The target is a transposase IS200-like domain-containing protein from Bacteroidota.

Target sequence: MSDHYRQQYRIPSARANWWDYRNEAAYFITICTAGKTHYFGTVRNRNMYLSKLGEIAKHEWLRTPMMRRDMHITLDEYIIMPNHFHAIIVIGENSFNSLLKQQQGDRRDAMPCVSRNERHNKRDAKHCVSTTFQSASAQNDEGGANRFGPQQKNLPSIIRGFKSSVTRRARQTQPDFAWQPRYYDHIIRDNNDWMRIREYIQNNPAQWGQTDDDDHNETPPRV

The starting design, a 64-residue minibinder: SLWAQLRARLEANQDVRVAMHLVELAYARGDISRGEFRRRMRRLRRIREAVRRSIRRFLKENDQ

Predicted complex (target, then binder):
Amino acid sequence: MSDHYRQQYRIPSARANWWDYRNEAAYFITICTAGKTHYFGTVRNRNMYLSKLGEIAKHEWLRTPMMRRDMHITLDEYIIMPNHFHAIIVIGENSFNSLLKQQQGDRRDAMPCVSRNERHNKRDAKHCVSTTFQSASAQNDEGGANRFGPQQKNLPSIIRGFKSSVTRRARQTQPDFAWQPRYYDHIIRDNNDWMRIREYIQNNPAQWGQTDDDDHNETPPRV
Amino acid sequence: SLWAQLRARLEANQDVRVAMHLVELAYARGDISRGEFRRRMRRLRRIREAVRRSIRRFLKENDQ
């Protein structure tokens, strides 16, 4: 009974566990403020009106491609809502993921980083990342801070940097500003998924109040 | 390539949004009148909508 019950309620997602967020892809993200606090402004008559903190979030988001030119970032639709932020961000081909693509096509698995001779029974679908940028092109001015933490060139590092910059600037006038500790992400699967998510973002102000601020990034678009 | 064509459209969208942001800053600084601000923003909103439609059409037509 307990085994059947657990199997029915808990199915692990193999894809989410194996995705390397350095990969070329379009990513849908949602980031919420702490406590559902309406730091970023108000919606009135189906239109979003940004506060000063909302303007800070907009400015920092728009700067992302310039601040990370080595990641080949392109921004698609985004929206700043009173208590959350939605966006589509595209990571293009760059030096941090181009070698990863070659290794995925190479039967030899040129990335036997941890298990060169031990990968006998499984392909590590986690995209072995032997080409972490620090090894070959450590010419990034990351200096010797954290080699893999804040210096990683992946989606989590982009979001962490964005949240940090907004927090620092917002707290100059709003000392209690905080983000929720995590964020939601969804890897856009195909063009239909992409179009549906773009429309969801574009219509967010018009839908405010129907879903309320309880849209805790758990209501991503569905196919 | 199709990816390059999509990226060009996405960059146009980003350029329009940056242009709108710059107009907002110019108005806030007093560099342009309210009338000029409204005119520029109206034009940029139309361009933004055209770019949004172009991206949607591109995605629909190239769903491969």

The site on the target includes strand residues from Ile73 to Tyr78, among them the acidic Asp76 and Glu77. Helices contribute Lys58, His59 and Leu62, as well as a stretch holding Asn191, Trp194, Met195 and Arg198. The binder meets this surface with two helices.

Every structure and effect described here is computed, and none comes from a binding measurement. Each variant is compared with the parent sequence, meaning the best design up to that point.

## Variant 1

What does L6F+L10T+K60V do to the starting design?

Prediction: It is expected to reduce affinity greatly. In the parent sequence, Leu6 and Leu10 of helix 1 rest against target Trp194, with Leu10 also reaching target Thr74 and Asp76, while Lys60 of helix 2 lies on target Met195. The variant cannot be placed reliably on the target. Enlarging one leucine and making the other small and polar may spoil the fit around the tryptophan, but no single change can be blamed.

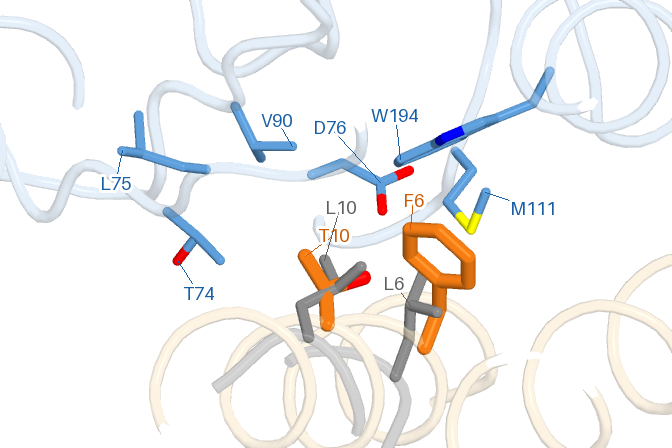
Binder changes L10T and L6F near target Thr74, Asp76 and Trp194, with old side chains gray, new ones orange and target residues blue. Only one of the repeated predictions is pictured each time, with dashes for its possible hydrogen bonds; the discussion ignores those that don't recur across predictions.

## Variant 2

Does N62T, at the end of helix 2, matter?

Prediction: Affinity is expected to stay about the same. Binder Asn62 makes a backbone hydrogen bond to target Asn191, an interaction that asks little of the side chain. Thr62 keeps it and adds further hydrogen bonding to the same residue, without evident benefit. The parent sequence stays.

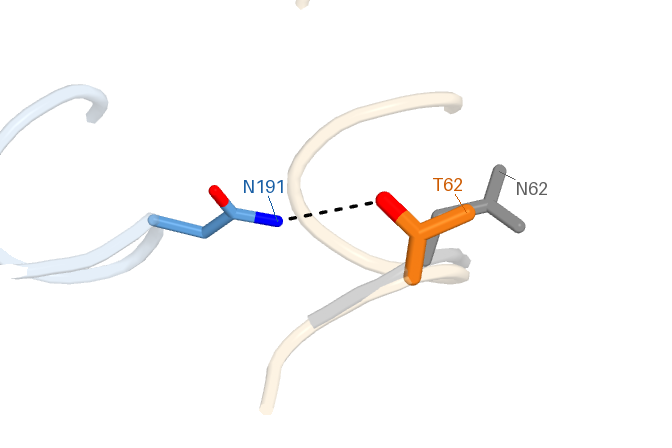
Binder change N62T beside target Asn191.

## Variant 3

How does the binder fare with L10E+N62E+D63N?

Prediction: This variant is predicted to bind far more weakly. Binder Leu10 normally sits against target Thr74, Asp76 and Trp194, while binder Asn62 and Asp63 hydrogen-bond to target Asn191 and Asn192, respectively. No dependable bound structure emerges for the variant. A glutamate beside an aspartate and an aromatic ring is a plausible culprit, though the other changes may contribute.

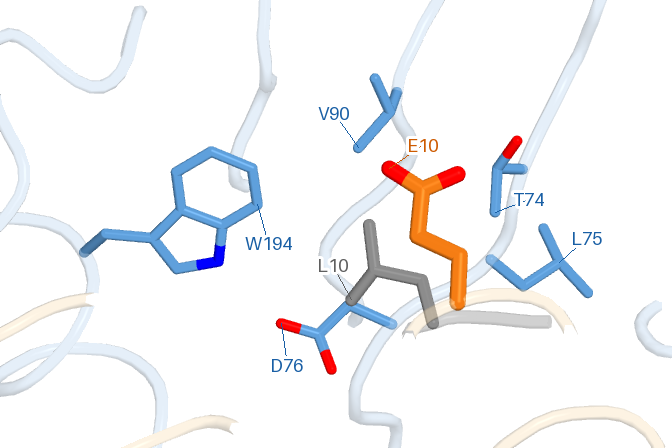
Binder change L10E, laid onto the parent sequence's pose, near target Thr74, Asp76 and Trp194.

## Variant 4

What happens with L6K alone, in helix 1?

Prediction: A large drop in affinity is expected. Binder Leu6 lies against target Trp194, and with lysine there the binder's position becomes uncertain. This single change is enough, probably because the broad indole ring favors a nonpolar neighbor, whereas a charged amine is costly to withdraw from water.

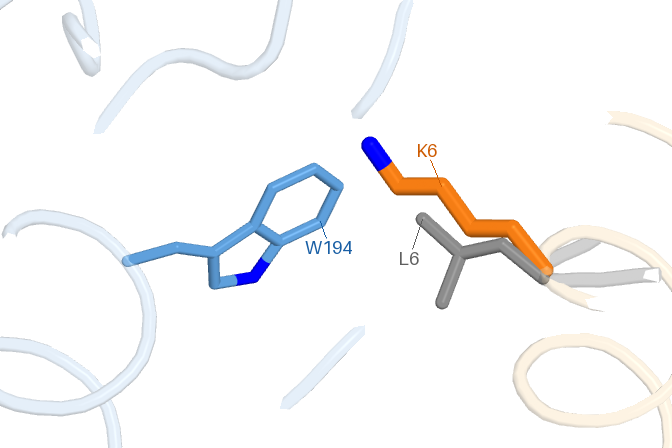
Binder change L6K, overlaid on the parent sequence's pose, beside target Trp194.

## Variant 5

What is the effect of L25Q+S54D+D63N?

Prediction: The combination is expected to enhance affinity, and it becomes the parent sequence. The contacts do not explain why. In this comparison, binder positions 25 in helix 1 and 54 in helix 2 have no lasting contact with the target before or after. In the terminal loop, Asn63 touches target Asn191 and hydrogen-bonds to target Asn192 just as the aspartate does. The gain belongs to the changes as a group.

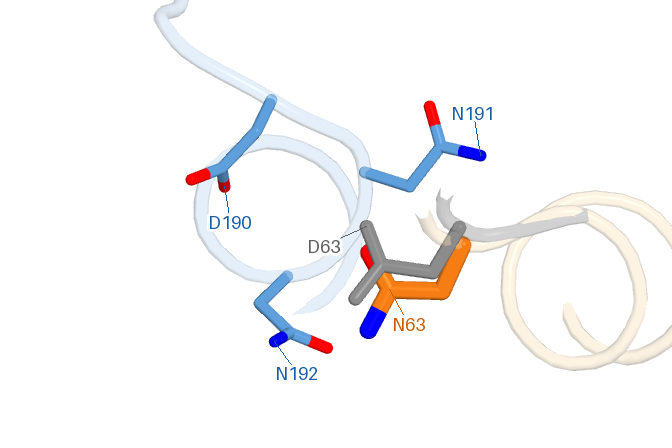
Binder change D63N near target Asp190, Asn191 and Asn192.

## Variant 6

Which way does R17L, in helix 1, move the design?

Prediction: The variant is predicted to bind more tightly and is carried forward. Binder Arg17 forms a salt bridge with target Glu77 and leans on target Tyr78. Leu17 keeps the tyrosine contact and adds target Leu62, while binder Arg48 picks up a bridge to Glu77. Elsewhere, binder Gln14 gains target Pro65 and binder Leu10 loses target Thr74. A likely reading is that leucine suits the nonpolar patch while another arginine serves the acid.

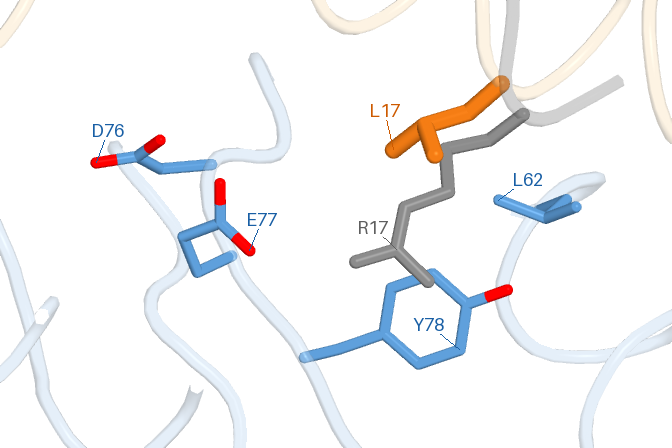
Binder change R17L among target Leu62, Glu77 and Tyr78.

## Variant 7

Does lengthening a loop side chain with N63Q make a difference?

Prediction: Modelled affinity is essentially unchanged, so Asn63 stays. The longer binder Gln63 gives up the hydrogen bond to target Asn192 and only grazes that region. Meanwhile, binder Trp3 gains contacts with target Glu24 and Val90, and helix 2 loses some packing against target Met195 and Gln202. Either these shifts offset each other or the hydrogen bond is worth little.

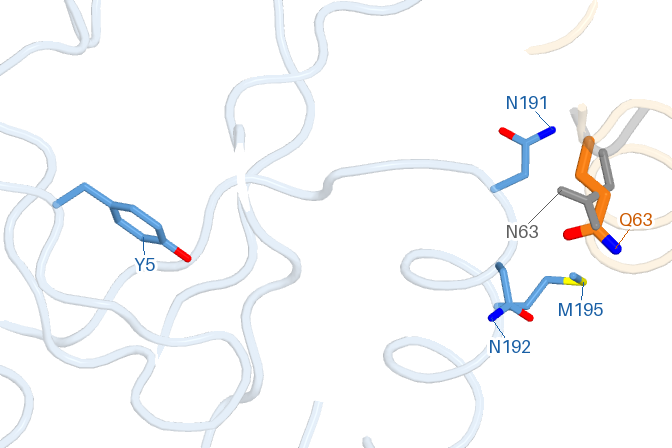
Binder change N63Q near target Asn191, Asn192 and Met195.

## Variant 8

What if Q25L restores the original leucine in helix 1?

Prediction: The variant is predicted to bind about as tightly as the parent sequence, which is retained. Binder Gln25 now hydrogen-bonds to target His59, whereas Leu25 finds no regular partner. That bond appears dispensable, although new contacts from binder Trp3 to target Glu24 and Val90 could mask a cost.

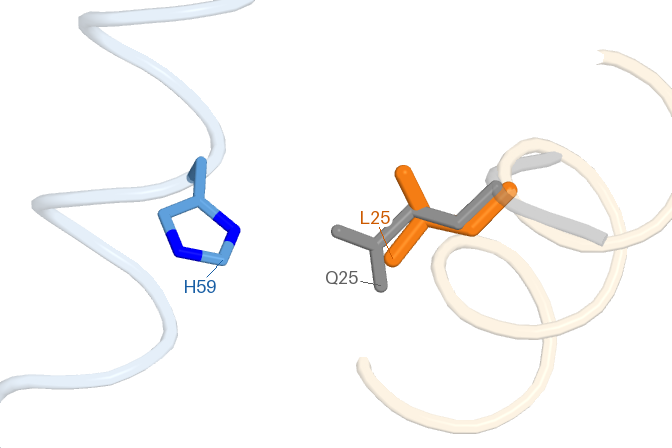
Binder change Q25L beside target His59.

## Variant 9

How does L10F+I55R+K60S, spanning both helices, compare?

Prediction: Much weaker binding is predicted. Binder Leu10 ordinarily contacts target Asp76 and Trp194, Ile55 lies along target Arg198, and Lys60 meets target Met195. The variant has no trustworthy docked arrangement. Phenylalanine may be too bulky for the leucine's place, and Arg55 could repel the target arginine, but these effects cannot be separated from the shortening at position 60.

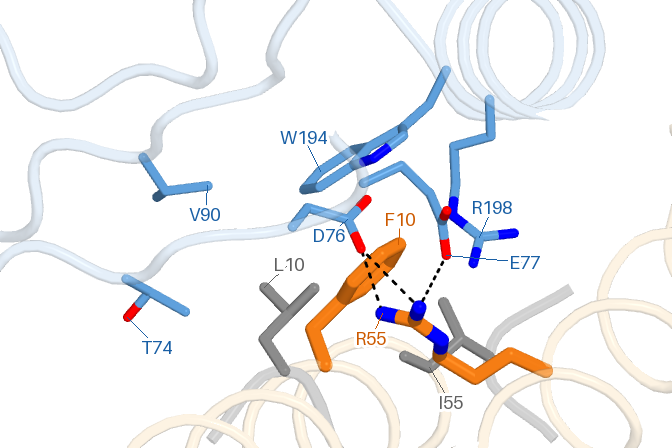
Binder changes L10F and I55R near target Asp76, Trp194 and Arg198.

## Variant 10

What follows from R7S+E24D+R52H?

Prediction: These changes are expected to reduce affinity sharply. Binder Arg7 only skims the target, so Ser7 gives up little contact, and binder Asp24 preserves the salt bridge to target Lys58. The clearest difference is in helix 2, where Arg52 pairs with target Glu77 but His52 instead hydrogen-bonds to target Arg198 and Gln202. A shorter, mostly neutral histidine probably cannot replace that charge pairing, though it is not tested alone.

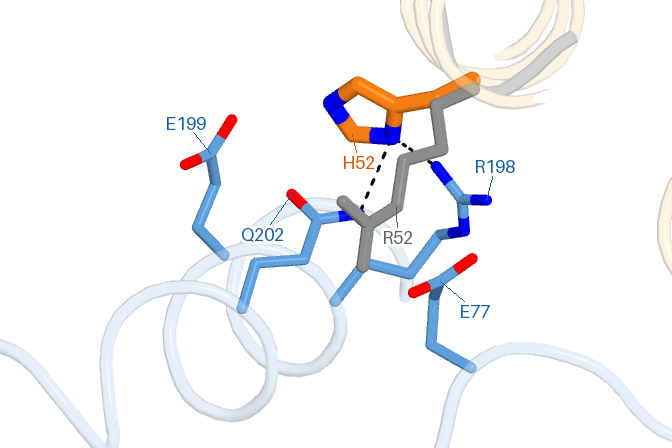
Binder change R52H among target Glu77, Arg198 and Gln202.

## Variant 11

Where does W3Y+R56L+L59E leave the binder?

Prediction: It is predicted to bind far more weakly, with no convincing placement on the target. In the parent sequence, Trp3 merely brushes target Val90 and Arg56 rests on target Met195. Binder Leu59 is more involved, nestling against target Asn191, Trp194 and Met195 and making a backbone hydrogen bond to Asn191. Putting a carboxylate on that largely nonpolar surface seems the likeliest cause, although the changes come together.

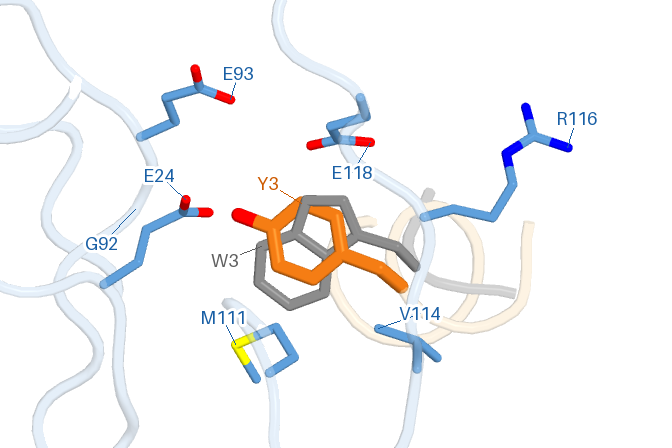
Binder change W3Y, superimposed on the parent sequence's pose, near target Glu24, Gly92 and Glu93.

## Variant 12

What does L10R do by itself?

Prediction: Expected affinity falls steeply. Binder Arg10 still reaches target Trp194, hydrogen-bonds to target Thr74 and touches target Val90, but it loses the leucine's packing against target Asp76. Binder Arg56 also leaves target Met195. New contacts need not repay the cost of partly burying a charge. Together with the mixed variants carrying threonine, glutamate or phenylalanine, this suggests that position 10 favors both leucine's size and its nonpolar character.

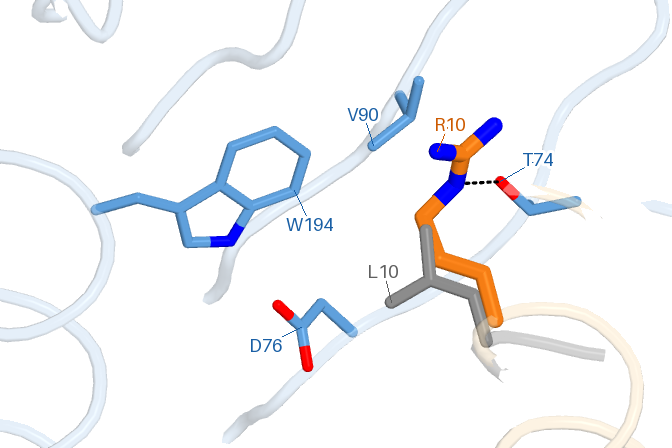
Binder change L10R among target Thr74, Asp76, Val90 and Trp194.

## Variant 13

How does the design respond to N13F in helix 1?

Prediction: Tighter binding is predicted, and Phe13 joins the parent sequence. Binder Asn13 hardly reaches the target strand, whereas the phenyl ring lies against target Asp76 and Glu77. Even acidic residues offer backbone and side-chain carbons for packing, so the ring plausibly fills spare space. Binder Trp3 also gains target Trp18, while binder Arg48 loses its bridge to target Glu77.

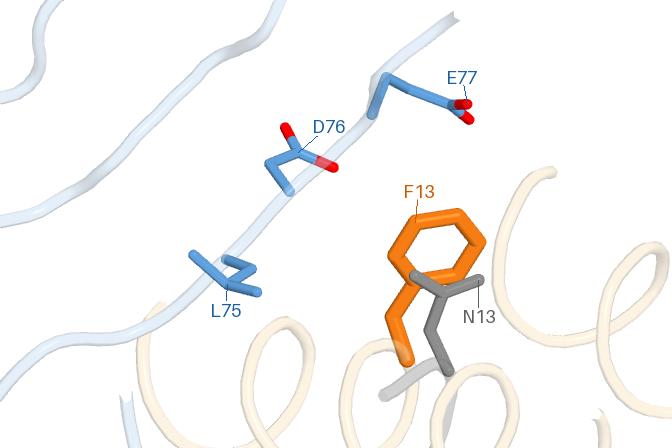
Binder change N13F beside target Leu75, Asp76 and Glu77.

## Variant 14

What comes of F13L+L17R+N63S?

Prediction: The variant is expected to reduce affinity. Binder Leu13 keeps target Asp76 but loses Glu77, and Ser63 loses the hydrogen bond to target Asn192. Binder Arg17 retains the packing on target Leu62 and Tyr78, bridges to Glu77 and hydrogen-bonds to the Asp76 backbone. The binder also shifts, with its Gln14 leaving target Pro65 and moving its hydrogen bond from the backbone of target Leu75 to that of Leu62. The added polar contacts apparently do not make up for the combined losses.

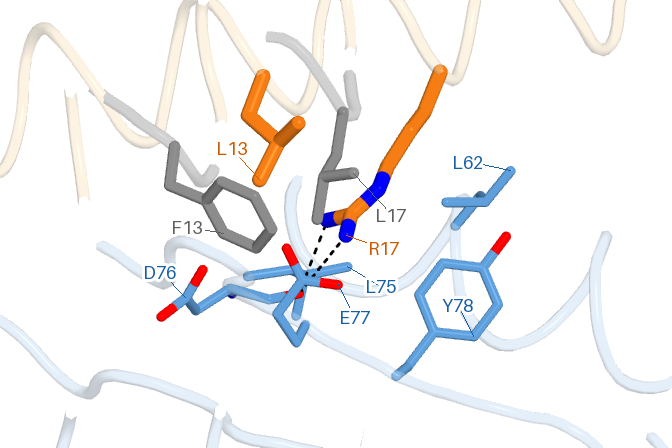
Binder changes L17R and F13L near target Leu62, Asp76, Glu77 and Tyr78.

## Variant 15

Does moving a side-chain branch with L17I alter anything?

Prediction: Little change in affinity is expected, and Leu17 remains. Binder Ile17 covers the same target residues, Leu62 and Tyr78, suggesting that this patch accepts either aliphatic shape. Binder Trp3 loses target Trp18 at no apparent cost.

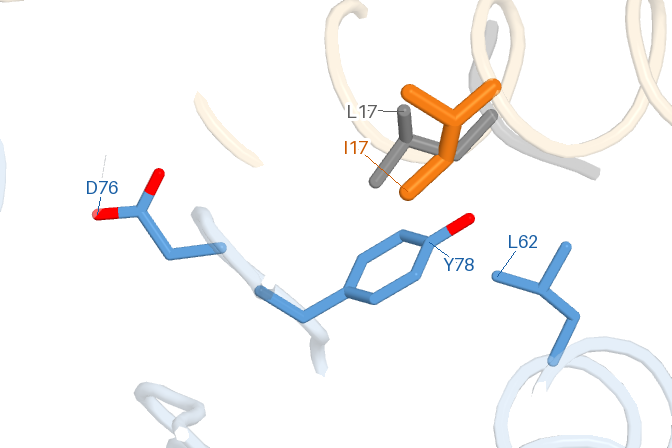
Binder change L17I beside target Leu62 and Tyr78.

## Variant 16

What about W3Q+R7Q+Q64D, near the ends of the chain?

Prediction: Computed affinity holds about level, and the changes are not kept. Binder Gln3 lacks the tryptophan's contact with target Trp18. Binder position 7 trades a salt bridge with target Glu24 for a hydrogen bond to target Thr74, which binder Gln14 now touches too. Position 64 goes from glancing contact with target Arg15 to nothing persistent. These binder positions seem peripheral, though gains and losses may cancel.

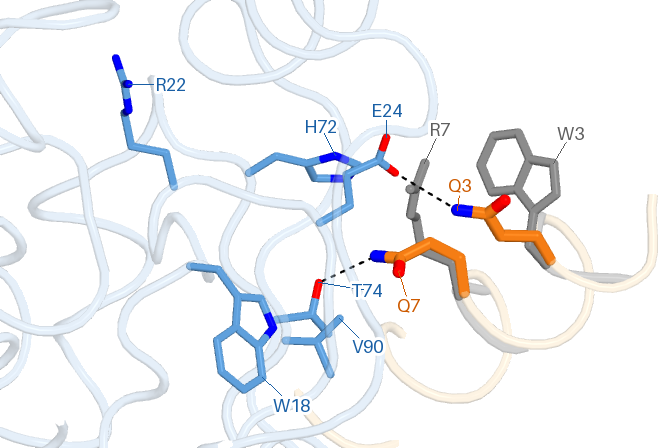
Binder changes W3Q and R7Q near target Trp18, Glu24 and Thr74.

## What the predictions favor

The best design is variant 13, which carries N13F+R17L+L25Q+S54D+D63N. It is predicted to bind far more tightly than the starting design, with a confidently modelled interface.

Final sequence: SLWAQLRARLEAFQDVLVAMHLVEQAYARGDISRGEFRRRMRRLRRIREAVRRDIRRFLKENNQ

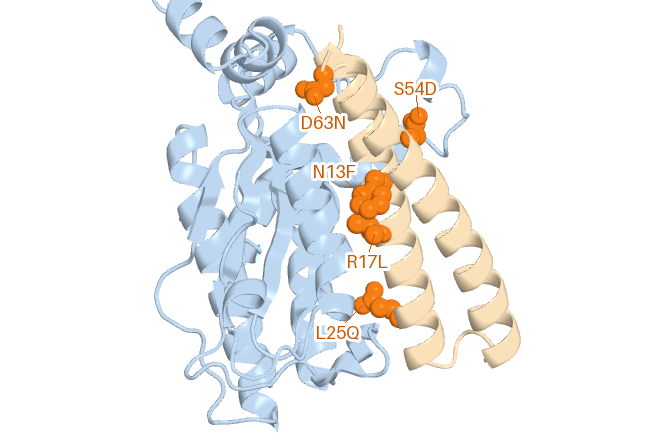
The whole final complex, with the target pale blue, the binder pale orange and side chains that differ from the start as orange spheres.

The predictions favor leucines at binder positions 6, 10 and 59, gathered around target Trp194. The evidence is direct for 6 and 10 and suggestive for 59. Further along helix 1, they favor phenylalanine at 13 against target Asp76 and Glu77, and leucine or isoleucine at 17 against target Leu62 and Tyr78.

Less directly, they support keeping binder Arg52 paired with target Glu77, Ile55 against target Arg198, and Gln14 hydrogen-bonded to the backbone of target Leu75. Binder positions 3, 7, 25 and 62 to 64 appear more forgiving.

They argue against placing charged side chains near target Trp194 and, more tentatively, against resizing binder Leu10 or giving up the charge on binder Arg52. On this target, well-fitted nonpolar packing is expected to do more for affinity than extra hydrogen bonds.